The target was YloU, an alkaline shock family protein from Mesobacillus foraminis, and the binder was a nanobody of 125 residues. The site was a mostly helical surface mixing exposed nonpolar side chains with charged and polar ones. Every structure here was computed, and every binding outcome was inferred from those structures rather than measured.

Target sequence, possibly a single domain: MKEQGIQFGEKELFTAIRAIVIANSKDSEWFILSEGHAGEKIASIARSSFKGDGITVTFCSHEICIKLRIKARPGLTDLISKAKIFQEIIYQDIYHLTGVKTGRIDVTITGVDFR

Starting nanobody: QVQLVESGGGSVQAGGSLRLSCAASGTISSFHAVGWFRQAPGKEREGVAALIIEAGKTYYADSVKGRFTVSLDNAKNTVYLQMNSLKPEDTALYYCAALKEPTLRIFDPDKWDYWGQGTQVTVSA

Computed backbone of the complex, before any changes:
Amino acid sequence: MKEQGIQFGEKELFTAIRAIVIANSKDSEWFILSEGHAGEKIASIARSSFKGDGITVTFCSHEICIKLRIKARPGLTDLISKAKIFQEIIYQDIYHLTGVKTGRIDVTITGVDFR
Amino acid sequence: QVQLVESGGGSVQAGGSLRLSCAASGTISSFHAVGWFRQAPGKEREGVAALIIEAGKTYYADSVKGRFTVSLDNAKNTVYLQMNSLKPEDTALYYCAALKEPTLRIFDPDKWDYWGQGTQVTVSA
């Protein structure tokens, strides 16, 4: 299984992906991570599956699947269009910073952040 | 329809710099992305730089990272490509392009909707 054969590679790649997503979320005028609280620890939630800060990455045999849970900032319009741009940016940043082509990036808008 | 017109090409010695400009007839900030592609003789057109306008994010081919910078001046409705530390392998016809909709394949020429005529850049050893 991937965890045994490339274990420090998968966790390290998850950590890099998480850092990229967090950076884009912090800089975003549109979205914030739904479960992104300071200090949330990385958890292995299944074999070759890692979760932290509203980010889930699963390392399948032929692709890397990413699930993001985000909230919209108040007053944001064109949510679907902006979510697609956010998805594209995450894909491009991961590819251009790590050389890794991810597979599916699923984005779920869980609500509005009324802080 | 939008027309894109490149300028600023020319001949330069290796190590030199050039700045390409791309003037647009329509409002360029209304597109999803703008970018630069190039085609060397006998080779396929390849992506060089892209700017996702609304997000202000830029992406570069590995061969030009750290040397080339894409930017947009909304007031002048003009896209720029600053090319520094030029190498003979940068010799190519450079095209400005505009993209209407998001794509995961940002450097796939077939995904881009509008193209300029190209401007020649020649870098001598």
């Amino acid at each position: 299984m991937k965890e045994q054969g490339i274990q420090f590679g998968e966790k390290e790649l998850f950590t890099a992906i998480r850092a990229i997503v967090i950076a884009n979320s912090k800089d975003s005028e549109w979205f914030i991570l739904s479960e992104g609280h300071a200090g949330e620890k990385i958890a292995s939630i299944a074999r070759s599956s890692f979760k932290g800060d509203g980010i889930t990455v699963t390392f399948c045999s032929h692709e890397i699947c990413i699930k993001l849970r985000i909230k919209a900032r108040p007053g944001l319009t064109d949510l679907i269009s902006k979510a697609k741009i956010f998805q594209e940016i995450i894909y491009q940043d991961i590819y251009h910073l790590t050389g890794v082509k991810t597979g599916r990036i699923d984005v779920t808008i869980t609500g509005v952040d009324f802080r | 329809q939008v027309q894109l017109v490149e300028s600023g090409g020319g001949s330069v010695q290796a190590g030199g710099s050039l700045r390409l400009s791309c003037a647009a007839s329509g409002t360029i900030s209304s597109f999803h992305a703008v970018g630069w592609f190039r085609q060397a003789p006998g080779k396929e057109r390849e992506g060089v730089a892209a700017l996702i306008i609304e997000a202000g994010k830029t992406y570069y081919a590995d061969s030009v990272k750290g040397r080339f910078t894409v930017s947009l001046d909304n007031a002048k409705n003009t896209v720029y490509l600053q090319m520094n530390s030029l190498k003979p392998e940068d010799t190519a016809l450079y095209y400005c392009a505009a993209l209407k909709e998001p794509t995961l394949r940002i450097f796939d020429p077939d995904k881009w909707d509008y193209w300029g005529q190209g401007t020649q850049v020649t870098v001598s050893a």

Residues are numbered sequentially along each chain, not by an antibody scheme. At the start, the binder's CDR1 and CDR2 lay along the target's helical stretch from K82 to H96, while CDR3 met target Y91, Q92 and H96. Each variant was made from the parent, the best design up to that point.

The first variant carried Y59F/I106T, and the predicted outcome for binding was a large decline. In the parent, binder Y59 rested against target Q92, D93 and H96 and hydrogen-bonded to D93 and the I89 backbone, while binder I106 lay against Q92. Phenylalanine lacks the hydroxyl, and threonine offers less nonpolar surface. Either loss could have mattered, but the variant could not be placed reliably on the target.

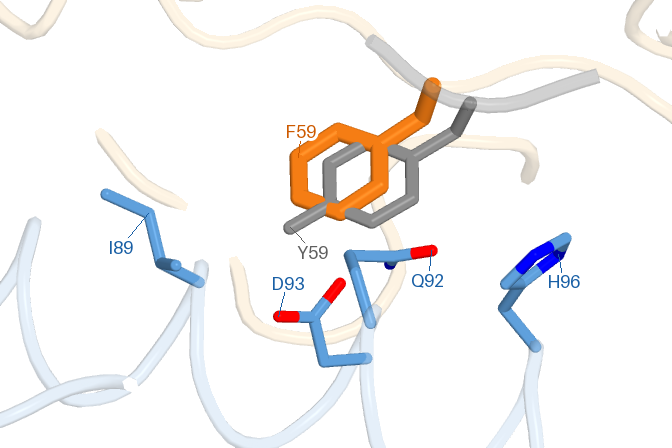
Y59F beside target I89, Q92, D93 and H96, with the old side chain gray, the new one orange and target residues blue. Dashes in these pictures mark polar contacts in a single prediction; the description keeps to bonds found in a majority of the models.

The E54P/K57R variant was predicted to bind more weakly. Binder E54 had touched target W30 and I85 and formed a salt bridge with K82, and binder K57 had paired with target D93. Arginine keeps the positive charge, whereas proline removes an acid and constrains the backbone. Proline was thus the likelier culprit, though no dependable model of the complex emerged.

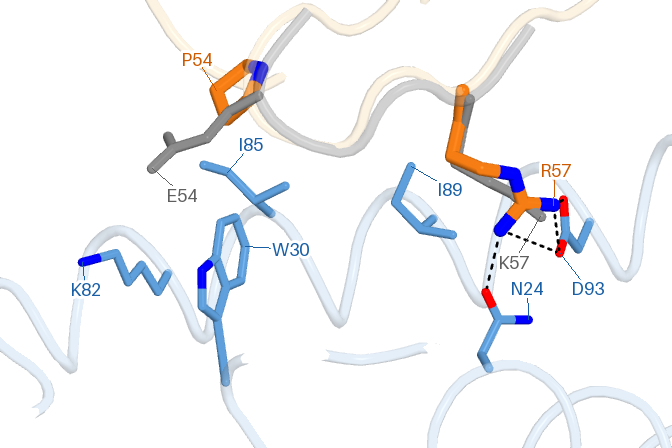
E54P/K57R near target N24, W30, K82, I85, I89 and D93.

With Y59F/I106E, the parent remained the better predicted binder. The hydroxyl was again missing, and an acid replaced the isoleucine near target Q92 and E88. The binding position was uncertain, so contacts could not explain why this pair cost less than Y59F/I106T.

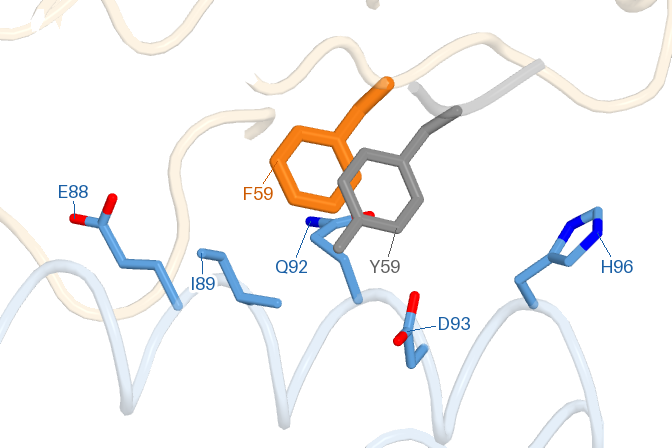
Y59F among target E88, I89, Q92, D93 and H96.

The edits H32Y/T103Y brought a decline in predicted binding. Binder H32 had lain against target I85 and hydrogen-bonded to E88, while binder T103 only grazed E88 and Q92. The larger rings may have crowded this part of the helix, but no trustworthy pose was available to show it.

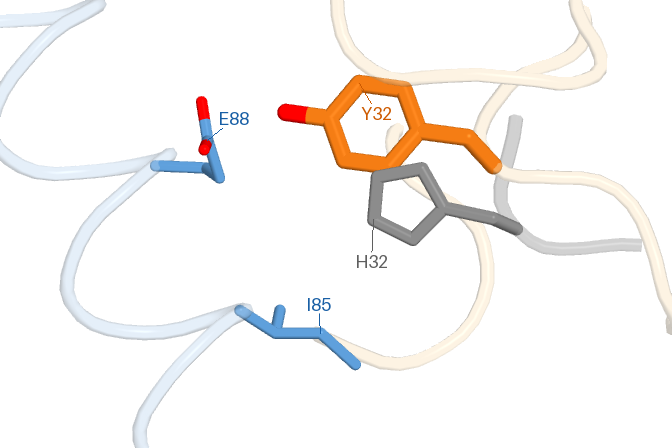
H32Y next to target I85 and E88.

All told, the K57P/T103Y variant was expected to bind much more weakly. Proline could not reproduce the binder lysine's reach across target I89 or its salt bridge with D93. The complex was unresolved, leaving the tyrosine's share of the loss unknown.

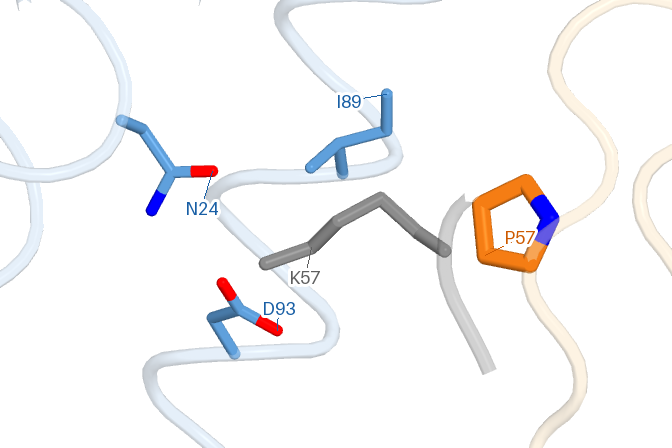
K57P near target N24, I89 and D93.

Against Y59L/I106E, the parent was by far the better predicted binder, and the variant found no convincing placement. It differed from Y59F/I106E only at binder position 59 and fared worse, suggesting that an aromatic ring against target Q92 and H96 had value even without the hydroxyl.

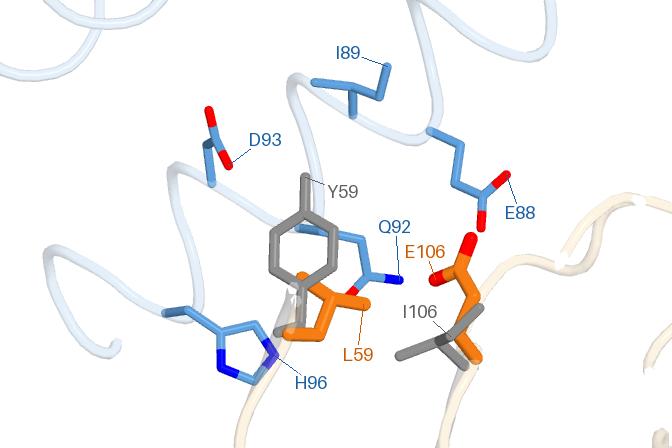
Y59L/I106E laid onto the parent's pose, with target E88, I89, Q92, D93 and H96.

The next variant carried L104F/K111D, and predicted binding improved. Binder L104 had touched target Y91 and made a backbone hydrogen bond to Q92. Phenylalanine kept both and also reached target Q87, E88 and I105. Binder P102 settled against target E88, while binder K65 lost its bond to the H96 backbone. The broader ring plausibly filled the surface better, although a charge effect from position 111, which made no lasting contact before or after, could not be excluded. This variant became the parent.

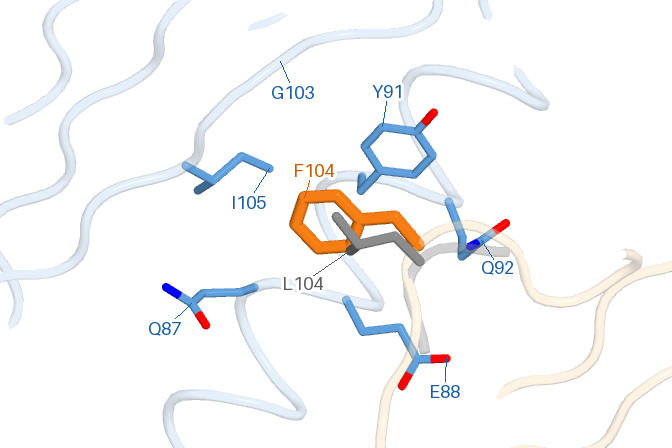
L104F among target Q87, E88, Y91, Q92, G103 and I105.

The H32L/I52Y variant was predicted to bind far more weakly. Leucine could not replace binder H32's hydrogen bond to target E88, and tyrosine added bulk where binder I52 had rested on that same glutamate. Both edits may have disturbed its surroundings, though the docking was too uncertain to tell.

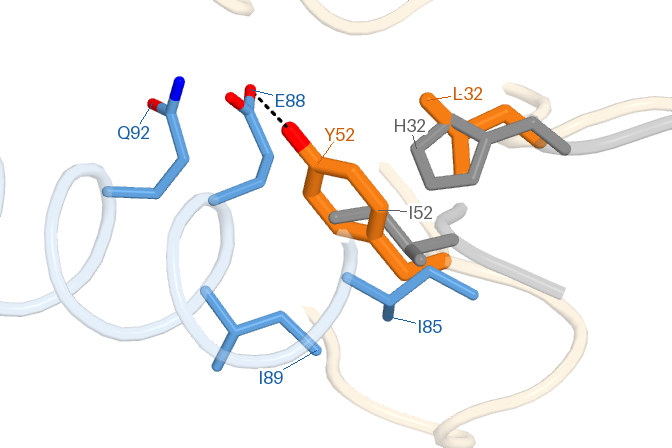
H32L/I52Y with target I85, E88, I89 and Q92.

With R105K/I106Y, the parent stayed far ahead in predicted binding. Binder R105 had only brushed target Q92, and lysine preserved its charge. A large ring in place of binder I106, which sat directly against Q92, seemed the more disruptive edit, but no reliable structure confirmed this.

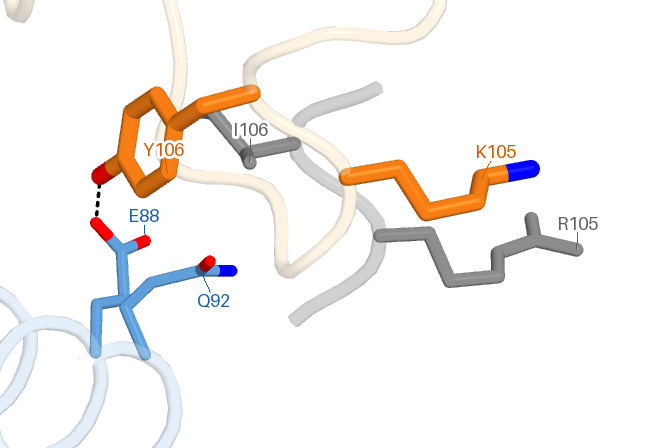
R105K/I106Y near target E88 and Q92.

The edits F104R/R105W gave an improvement in predicted binding. The binder's new R104 gave up the phenylalanine's wider contacts but still lay against target Y91, now hydrogen-bonding to it, and kept the backbone bond to Q92. Binder W105 spread over target Y91, Y95 and K101, where the old arginine had made no contact. An indole suits such a patch of aromatic rings and lysine methylenes. Binder T103 and I106 also gained backbone hydrogen bonds to target E88 and Q92, respectively, and binder P102 reached I85. The loop appeared better seated as a whole, and both edits were carried forward.

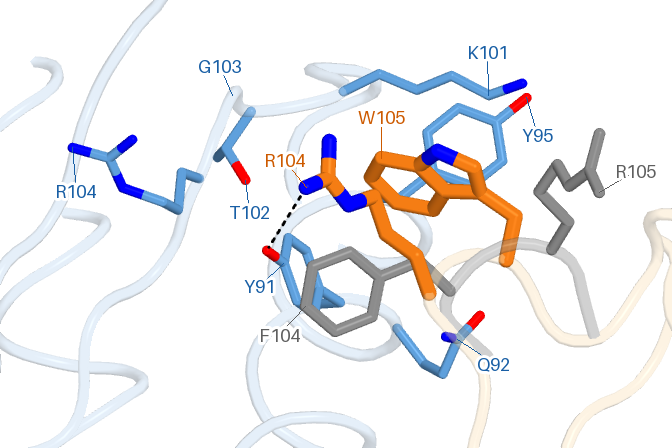
F104R/R105W with target Y91, Q92, Y95 and the loop from K101 to R104.

The T103Q/R104K variant was predicted to bind about as well as the parent, which was retained. Binder Q103 kept the backbone bond to target E88. Binder K104 lost the hydrogen bond to target Y91 but still touched the ring and bonded to Q92. Binder P102 left target I85, while binder Y59 regained its bond to the I89 backbone. These shifts may have balanced, with the main chain doing much of the work at 103 and 104.

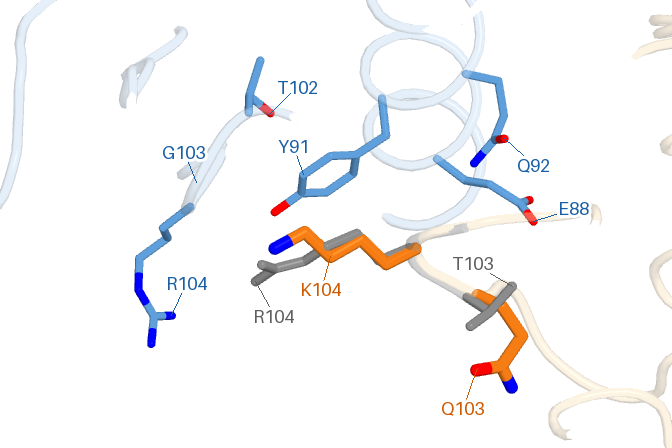
T103Q/R104K near target E88, Y91, Q92 and T102 to R104.

Against A55N/I106V, the parent was much the stronger predicted binder. Binder A55 had skimmed target W30, I85 and I89, and asparagine skimmed only I89. Valine kept the isoleucine's contacts with target Q92 and added E88, from which binder I52 withdrew. Such modest changes did not explain so large a loss.

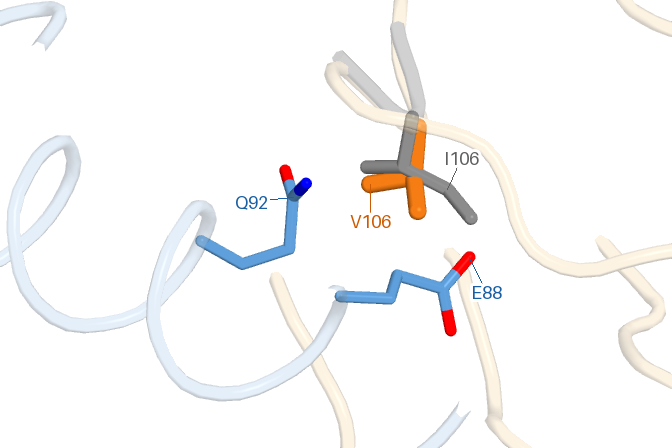
I106V beside target E88 and Q92.

The edits P102L/R104Y caused a steep decline in predicted binding. Leucine touched target K84, I85 and E88 as proline had, and tyrosine kept the contact with Y91 and the backbone bond to Q92, though not the hydrogen bond to Y91. Binder Y59 regained its I89 bond, but binder W105 lost target Y91 and K101, and binder I52 lost E88. Removing the proline's rigidity, or setting a ring beside the tryptophan, may have unseated CDR3.

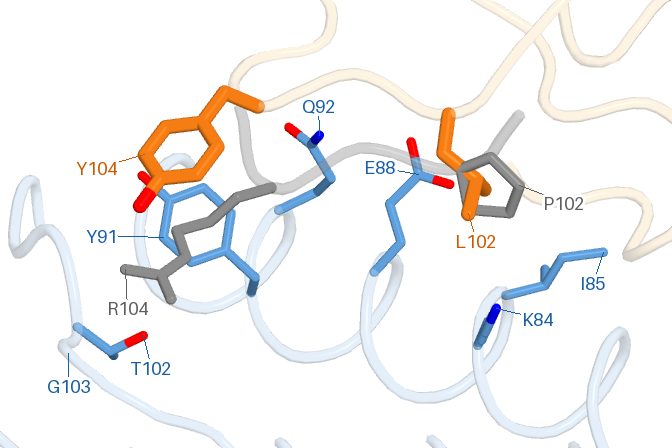
P102L/R104Y with target K84, I85, E88, Y91 and Q92.

The H32N/K57R variant was predicted to bind more strongly and became the parent. Binder N32 kept the hydrogen bond to target E88 while shedding the histidine's packing against I85 and E88. Binder R57 preserved the lysine's contact with target I89 and salt bridge with D93, and added a hydrogen bond to N24. A guanidinium group can serve several partners at once, which may have helped, though the edits were not tested separately. The result also pointed to E54P as the trouble in the earlier K57R pair.

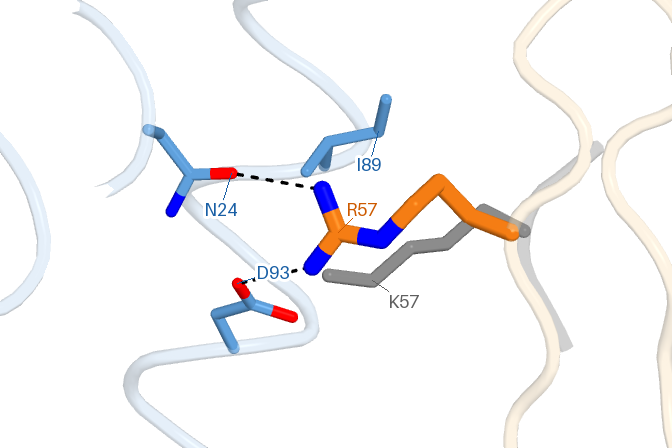
K57R with target N24, I89 and D93.

With P102F/W105M, the parent was far superior in predicted binding. Phenylalanine lost the proline's contact with target K84, and methionine reached only K101, leaving Y91 and Y95. Target E88 also lost its hydrogen bonds to binder N32 and T103 and its contact with I52. Replacing both the rigid proline and the broad indole apparently loosened the interface beyond CDR3.

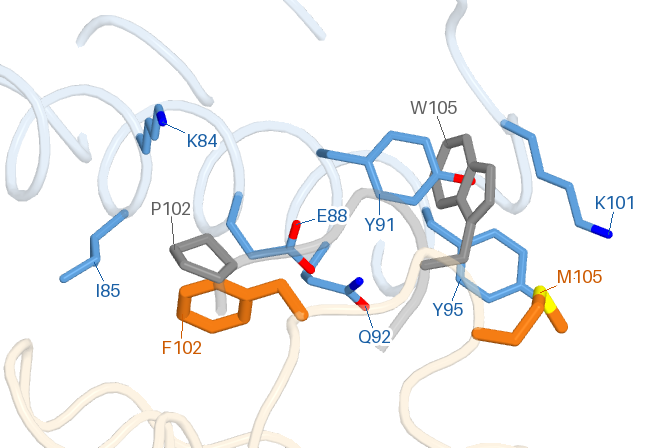
P102F/W105M near target K84, I85, E88, Y91, Y95 and K101.

The edits N32T/Y59L led to a large decline in predicted binding, with no credible pose. Threonine may have been too short to reach target E88 as binder N32 had. Leucine again removed the ring that met target Q92 and H96 and the hydroxyl that could bond to D93.

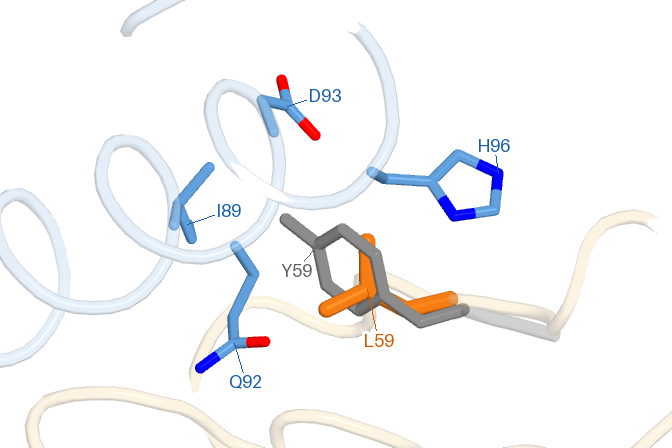
Y59L among target I89, Q92, D93 and H96.

All told, the R57K/P102E variant was expected to bind much more weakly. Binder K57 retained target I89 and D93 but lost N24, while binder Y59 regained its I89 backbone bond. Binder E102 touched the same residues as proline, so contacts alone explained little. A more flexible loop, or an acid beside target E88, could have contributed.

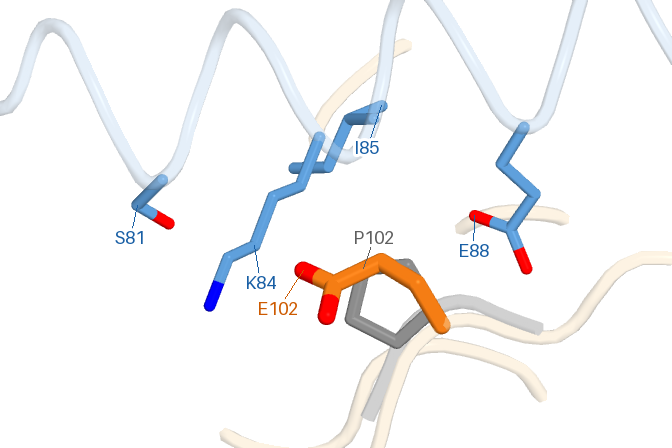
P102E near target S81, K84, I85 and E88.

The best design overall was the H32N/K57R variant, which differed from the start by H32N/K57R/L104R/R105W/K111D. It was predicted to bind far more strongly than the start, through a confidently modelled interface.

Final nanobody: QVQLVESGGGSVQAGGSLRLSCAASGTISSFNAVGWFRQAPGKEREGVAALIIEAGRTYYADSVKGRFTVSLDNAKNTVYLQMNSLKPEDTALYYCAALKEPTRWIFDPDDWDYWGQGTQVTVSA

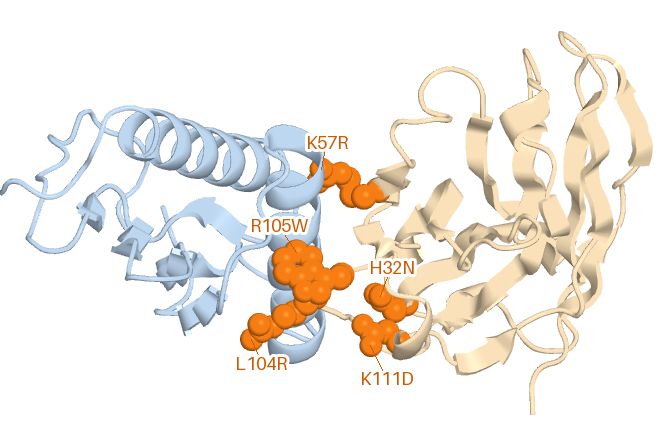
The final complex, with the target pale blue, the binder pale orange and side chains that differ from the start as orange spheres.

The predictions favored a binder that ran both loops CDR2 and CDR3 along the target helix. On the CDR2 side, they favored an acid at binder position 54 for target K82, arginine at 57 for D93 and N24, and tyrosine at 59 for Q92, D93 and H96. Target E88 was best served by a hydrogen-bonding residue such as asparagine at binder position 32, with isoleucine at 52. In CDR3, the favored arrangement was proline at 102, arginine or lysine at 104 against target Y91, tryptophan at 105 over Y91, Y95 and K101, and isoleucine at 106, with the binder's backbone bonding to target E88 and Q92 and its F107 resting on H96.

The predictions disfavored proline at binder positions 54 and 57, tyrosine at 32, 52 or 103, and every replacement tried for Y59, P102, W105 or I106. Since all edits came in pairs, these preferences were firmer for the combinations than for any single residue.